# Editing a nanobody against a Burkholderiales transcriptional regulator

Target, a transcriptional regulator from Burkholderiales (possibly a single domain): MNLRSFLDAQPRGYLKQLAKTLGVTSVYLSQLAAGQGGREPSPALCVAIEVATGRQVMRWDLRPKDWRQIWPELIAQAGAPVVAEAIAHA

Starting nanobody: EVQLVESGGGLVQAGGSLRLSCAASGSTSTLLLQRWYRQAPGKQRELVASIDDDGDTNYVDSVKGRFTISRDNAENTLYLQMNSLKPEDTAVYYCWDLRLFGYLRDYWGQGTQVTVSS

Modelled complex:
Amino acid sequence: MNLRSFLDAQPRGYLKQLAKTLGVTSVYLSQLAAGQGGREPSPALCVAIEVATGRQVMRWDLRPKDWRQIWPELIAQAGAPVVAEAIAHA
Amino acid sequence: EVQLVESGGGLVQAGGSLRLSCAASGSTSTLLLQRWYRQAPGKQRELVASIDDDGDTNYVDSVKGRFTISRDNAENTLYLQMNSLKPEDTAVYYCWDLRLFGYLRDYWGQGTQVTVSS
Repeated sequence: MNLRSFLDAQPRGYLKQLAKTLGVTSVYLSQLAAGQGGREPSPALCVAIEVATGRQVMRWDLRPKDWRQIWPELIAQAGAPVVAEAIAHA
Repeated sequence: EVQLVESGGGLVQAGGSLRLSCAASGSTSTLLLQRWYRQAPGKQRELVASIDDDGDTNYVDSVKGRFTISRDNAENTLYLQMNSLKPEDTAVYYCWDLRLFGYLRDYWGQGTQVTVSS
């Protein structure tokens, strides 16, 4: 689930609690969810968000353009996005 | 290494109550956050309630006013008091711990079945 949709579905106070747990501000986490300024979380923050959301927001949701290059071991994982660009263009 | 064991599940009539327990063992790391999740057959696992290291709690709207999450730090045990139970509360309930080892690491219990009959 993408971060924006996930946070919108959570109870009041969840965003603040998640930000505290991650060691970031609520403002920063909201900006990441909105994609403001083309912001993407660092690979380390992606892992932290995945764990802290109980794996409801995955690393591939947070870095949809390059998660395969960063974590190629996830390509075969159940639930991983299956996209045409994952097929060799040969 | 942390192990979580849930107990207190069972069969109960609608309007009844149950208290779930989650005992943690091997906990030498810093606890940051605890949650209860539930999963009904054929559905995705969902958040029920959370409690952080300061004791601040959050609940999903469907359980607010009926469920209470609490923690006994001396007994290293997490609780979920479930009152006014409804058939839609039927699920396997999982406890979840988030801990810090220089990075975040989570632990899951094996789950306990709660069945609410109408």

The site on the target comprises a loop at Q10–G13, helical residues from Y14 to L22 and from A48 to T53, and a loop at G54–Q56. It offers both nonpolar patches and positive charges, including K20 and R55.

All structures and changes in affinity described here come from computer prediction, not from experiment. Each mutant is compared with the parent sequence, meaning the best design up to that point. Residues are numbered sequentially along each chain, without an antibody numbering scheme, and edits are always to the binder.

## L100->R

L100, in CDR3, has no steady contact with the target. What happens when it becomes arginine?

Predicted affinity increases, and this mutant becomes the parent sequence. R100 only grazes the target's T21, so contacts do little to explain the gain.

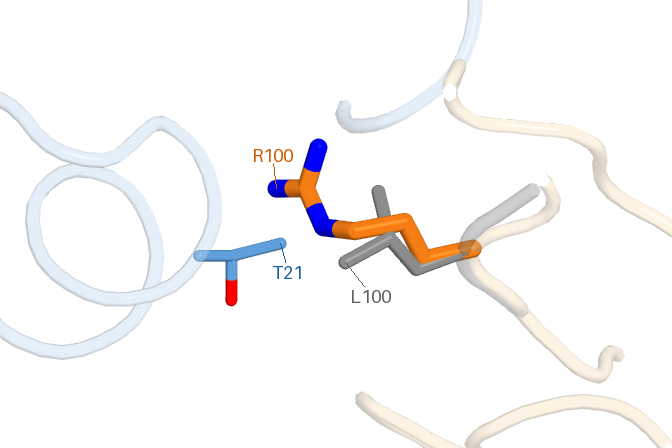
L100->R near T21, with the old side chain in gray, the new one in orange and target residues in blue. Here and below, any dashes link polar atoms that lie close in one sampled model; the description keeps to bonds found in a majority of the models.

## L33->Y

L33, in CDR1, packs against the target's Q17. How does a tyrosine fare there?

Predicted affinity decreases sharply, and the edit is dropped. The mutant has no reliable docked position, perhaps because the ring is too large for the space beside the helix.

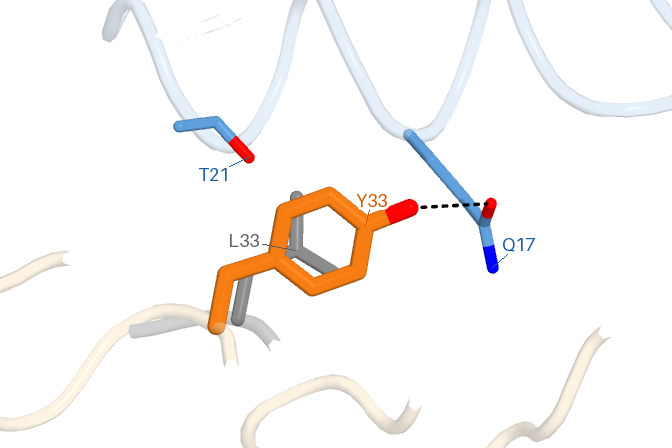
L33->Y with the target's Q17 and T21.

## D106->Y

D106, in CDR3, rests on the target's V51 and forms a salt bridge with its R55. What comes of trading the charge for a ring?

A large decrease in predicted affinity rules this mutant out. Y106 still packs against V51, but the salt bridge is gone, which suggests that the charge pairing matters.

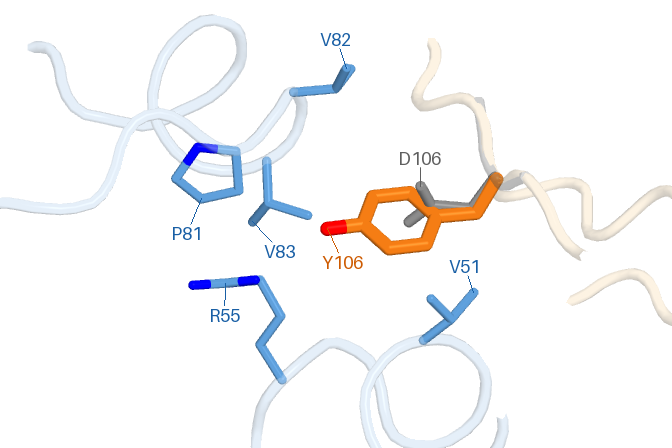
D106->Y near the target's V51 and R55, with the old binder laid onto the new pose.

## L33->Y/R100->E/R105->S

L33 lies against the target's Q17, while CDR3 residues R100 and R105 brush its T21 and V51. What if the tyrosine comes with both arginines replaced?

Predicted affinity decreases steeply, and the parent sequence stays. No convincing pose emerges. L33->Y does this alone, so little can be learned about the other edits.

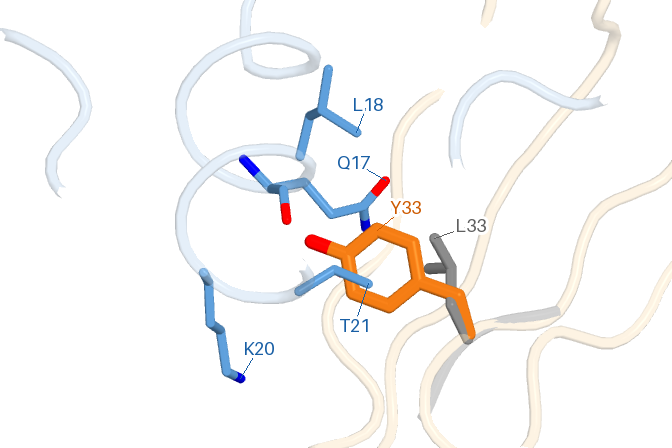
L33->Y near the target's Q17 and T21, with the mutant laid onto the earlier design's pose.

## L104->W/R105->W/D106->F

In CDR3, L104 packs against the target's A48, R105 skims V51, and D106 touches V51 and pairs with R55. What does an aromatic run do?

It decreases predicted affinity and is discarded. W104 spreads over the target's T21, L22, A48 and V51, W105 hardly touches, and F106 covers V51, G54 and R55. The extra packing may not repay the lost salt bridge to R55, though no edit is isolated here.

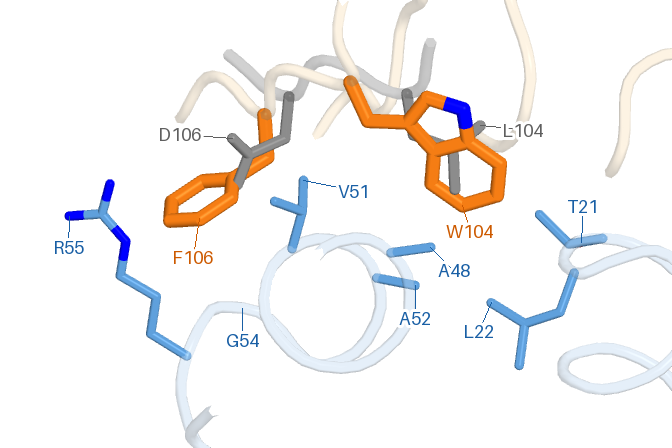
L104->W and D106->F with target residues including L22, A48, V51 and R55.

## D54->W

D54, in CDR2, forms a salt bridge with the target's K20, as do its neighbors D52 and D53. How does tryptophan compare?

Predicted affinity decreases greatly, so D54 stays. The mutant cannot be placed confidently on the target. Lost charge, added bulk or both could be responsible.

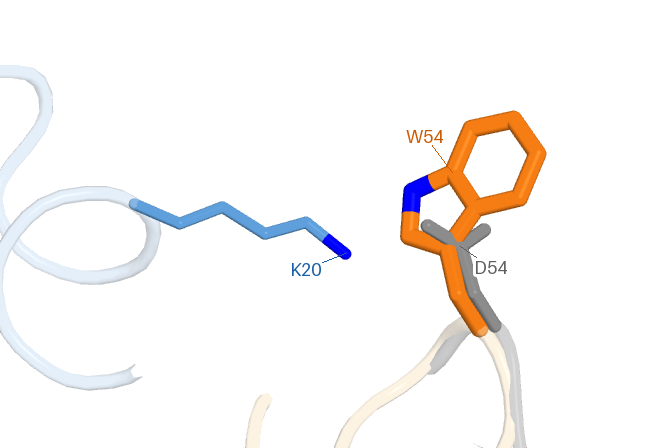
D54->W beside the target's K20.

## L104->Y

L104 sits against the target's A48. What is the effect of tyrosine, with its ring and hydroxyl?

Predicted affinity is essentially unchanged, and leucine is retained. Y104 packs against the target's L22 and A48 and hydrogen-bonds to the backbone of T21 and L22. Meanwhile, the binder's D56 replaces D53 in pairing with K20. There seems to be room for a ring, but new hydrogen bonds may only replace those made with water.

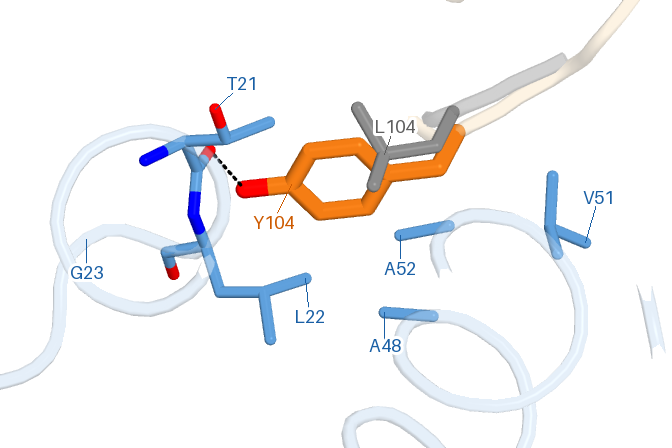
L104->Y with target residues including T21, L22 and A48.

## R99->Y/R105->K/D106->E

In CDR3, R99 has no steady target contact, R105 grazes the target's V51, and D106 touches V51 and bridges to R55. How do these substitutions fare together?

They increase predicted affinity, and all three enter the parent sequence. Neither Y99 nor K105 makes steady contact, while E106 keeps the salt bridge and packs against both V51 and R55. Glutamate's longer reach is a plausible cause, but the credit belongs to the set.

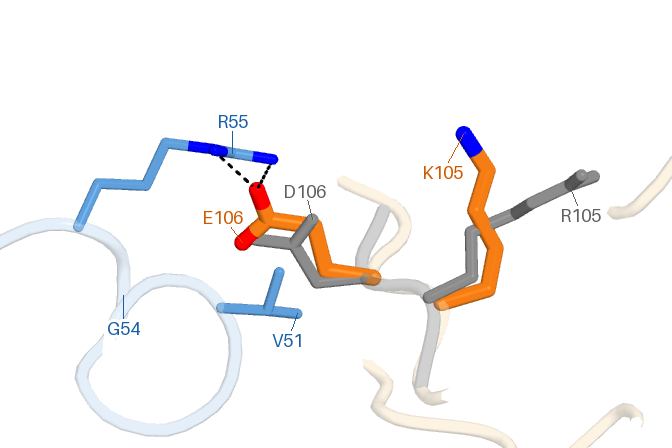
D106->E and R105->K with the target's V51, G54 and R55.

## D52->E

D52, in CDR2, packs against the target's Q17 and pairs with K20. What does lengthening this acid do?

Predicted affinity decreases, and aspartate stays. E52 keeps both interactions, but the binder's D56 loses a backbone hydrogen bond to Q17 and its N58 leaves G13. Although new contacts form with the target's Q17, G54 and Q56, the longer side chain may push CDR2 out of its preferred fit.

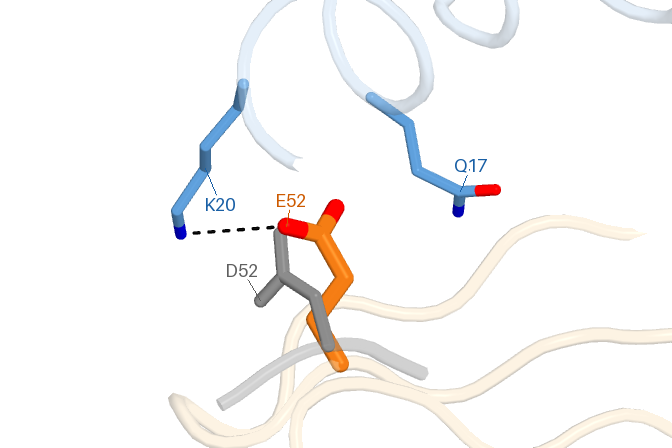
D52->E with the target's Q17 and K20.

## R35->M/D53->Q/N58->E

R35, in CDR1, packs against the target's Y14 and hydrogen-bonds to it and to the backbone of A52. In CDR2, D53 now only brushes K20, and N58 touches G13 and hydrogen-bonds to Q17. What follows from changing all three?

The mutant is rejected, with a large decrease in predicted affinity. M35 still packs against Y14 and E58 against G13, but their hydrogen bonds are gone, and Q53 has no steady contact. Losing arginine's link between the helices may matter, though the edits cannot be separated.

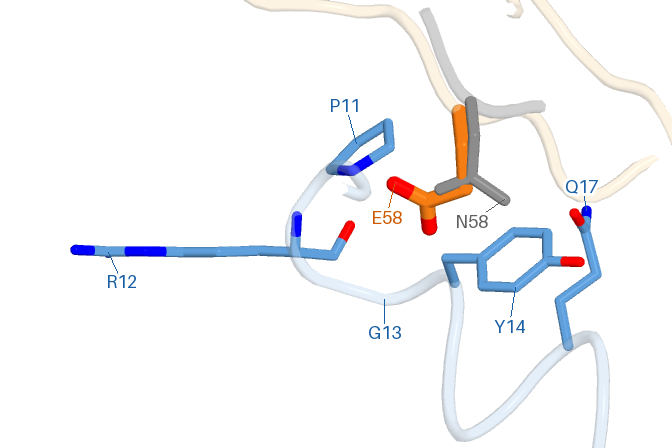
N58->E with target residues P11 through Y14 and Q17.

## L104->G

L104 covers the target's A48. What happens with no side chain at all?

Predicted affinity decreases sharply, so leucine remains. G104 barely reaches the target's V51, and new packing of the binder's Y103 on A44 does not compensate. Since tyrosine is tolerated, this position probably needs bulk to cover the nonpolar patch. Glycine may also loosen the loop.

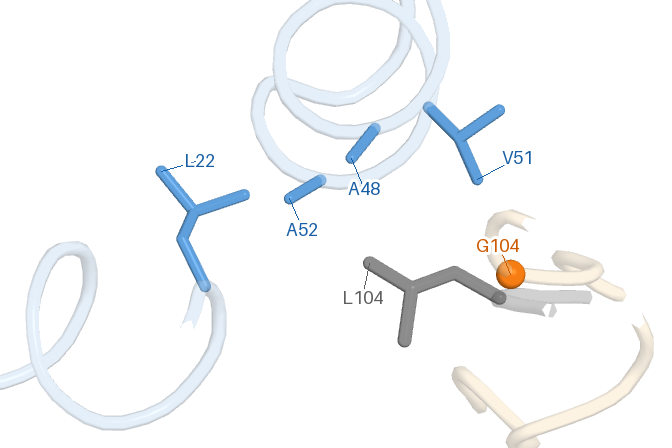
L104->G with the target's L22, A48, V51 and A52.

## N58->V

N58 touches the target's G13 and hydrogen-bonds to Q17. How does a small nonpolar residue compare?

Predicted affinity increases, and V58 joins the parent sequence. It gives up the hydrogen bond but packs against the target's P11, G13, Y14 and Q17. This corner appears to reward a snug hydrophobic fit more than a polar link.

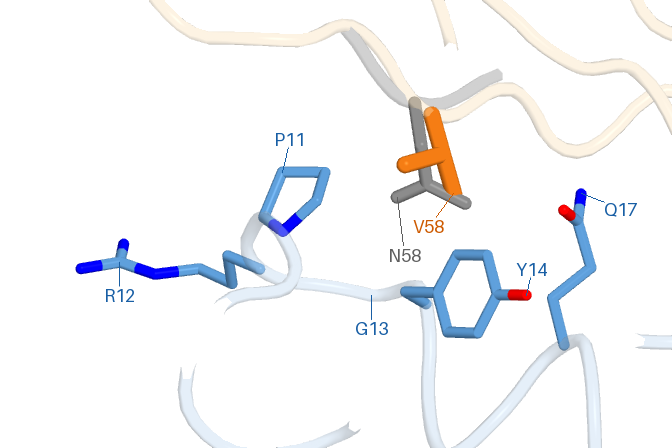
N58->V with target residues P11 through Y14 and Q17.

## R100->Q

R100 just brushes the target's T21. What if it becomes a neutral glutamine?

Predicted affinity holds about level, and R100 stays. Q100 has no steady contact. The earlier gain here may therefore owe more to replacing leucine with something polar than to positive charge.

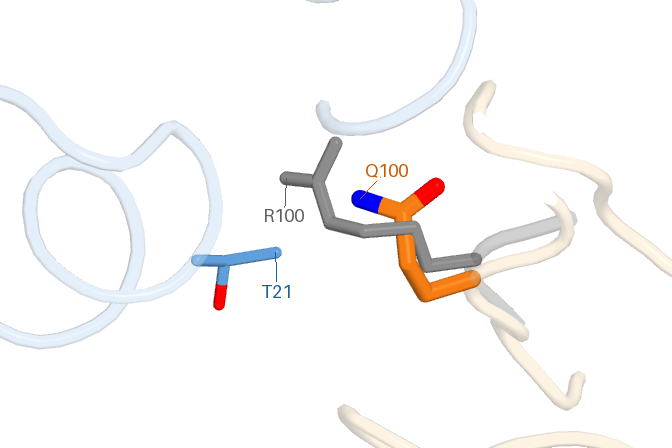
R100->Q near the target's T21.

## Y59->M

Y59, in CDR2, lightly touches the target's P11. What does methionine do in its place?

It makes little difference to predicted affinity and is not adopted. M59 touches P11 just as lightly, as expected at the fringe of an interface.

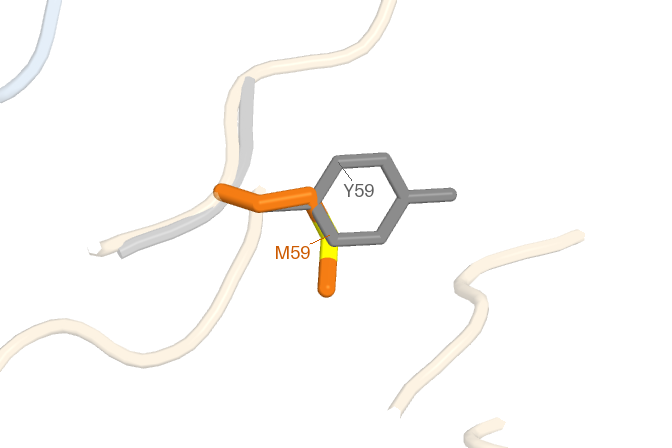
Y59->M, with no target residue close enough to be drawn.

## R35->Y/S50->Q/L98->M

R35 links the target's Y14 and A52, S50 in CDR2 hydrogen-bonds to Q17, and L98 in CDR3 packs against A52. How does this combination fare?

Predicted affinity decreases heavily, leaving the parent sequence in place. No dependable pose is found. Crowding or lost hydrogen bonds could explain this, but no single edit can be blamed.

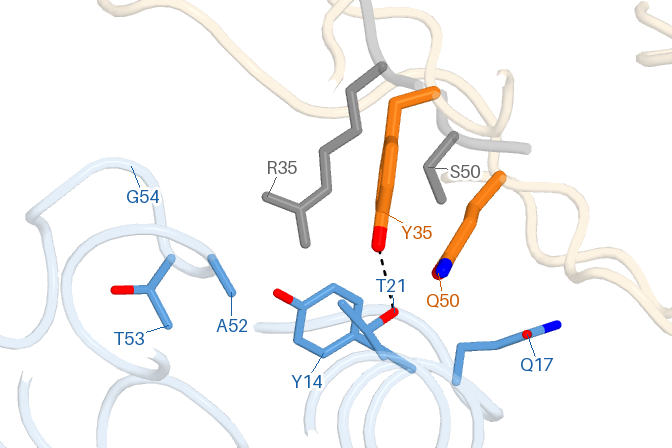
R35->Y and S50->Q with target residues including Y14, Q17 and A52.

## L32->A/L98->F/E106->Y

L32, in CDR1, packs against the target's T21, L98 against A52, and E106 against V51 and R55, its salt-bridge partner. What results from shrinking the first and making the others aromatic?

Predicted affinity shows a large decrease, and none of the edits is kept. A32 scarcely reaches T21, F98 lies on T21 and V51 instead of A52, and Y106 touches only V51. Tyrosine at 106 is costly alone, so the missing salt bridge probably contributes.

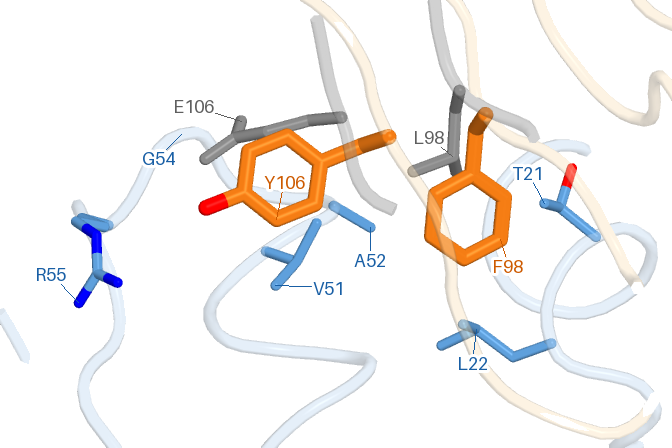
L98->F and E106->Y with target residues including T21, V51, A52 and R55.

## S50->R

S50 hydrogen-bonds to the target's Q17. What happens with a long, positively charged side chain?

Predicted affinity decreases drastically, and serine stays. The mutant finds no trustworthy pose. Arginine probably cannot fit where serine does, a reading consistent with the earlier mutant carrying glutamine here.

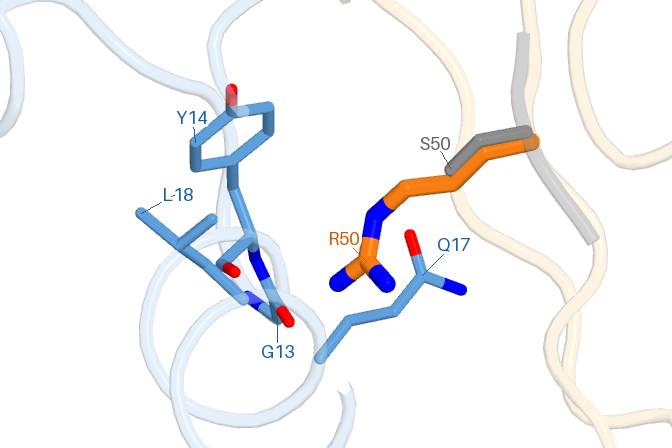
S50->R near the target's Y14 and Q17, with the mutant laid onto the earlier design's pose.

## The best design and what this target wants

The best design carries N58->V/R99->Y/L100->R/R105->K/D106->E. Its predicted affinity is far higher than the starting nanobody's, and its interface is modelled with confidence.

Its sequence: EVQLVESGGGLVQAGGSLRLSCAASGSTSTLLLQRWYRQAPGKQRELVASIDDDGDTVYVDSVKGRFTISRDNAENTLYLQMNSLKPEDTAVYYCWDLYRFGYLKEYWGQGTQVTVSS

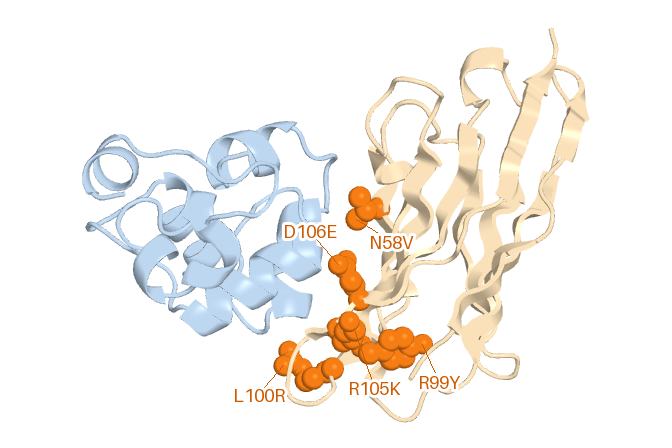
The whole final complex, with the target in pale blue, the binder in pale orange and the changed side chains as orange spheres.

The predictions favor acids opposite the target's positive charges: aspartates at binder positions 52 and 54, alongside D53, for K20, and aspartate or glutamate at 106 for R55. They favor nonpolar cover elsewhere, with valine at 58 against the target's P11, G13 and Y14, and leucine or tyrosine at 104 over A48. The binder's L47, W96 and L98 add packing, although none is tested alone.

Around the target's Y14 and Q17, the predictions favor keeping the binder's L33, the small S50 and, on less direct evidence, the hydrogen-bonding R35. Positions 59 and 100 appear more tolerant. They disfavor larger residues at 33, 50, 52 and 54, glycine at 104, and an aromatic ring in place of the acid at 106.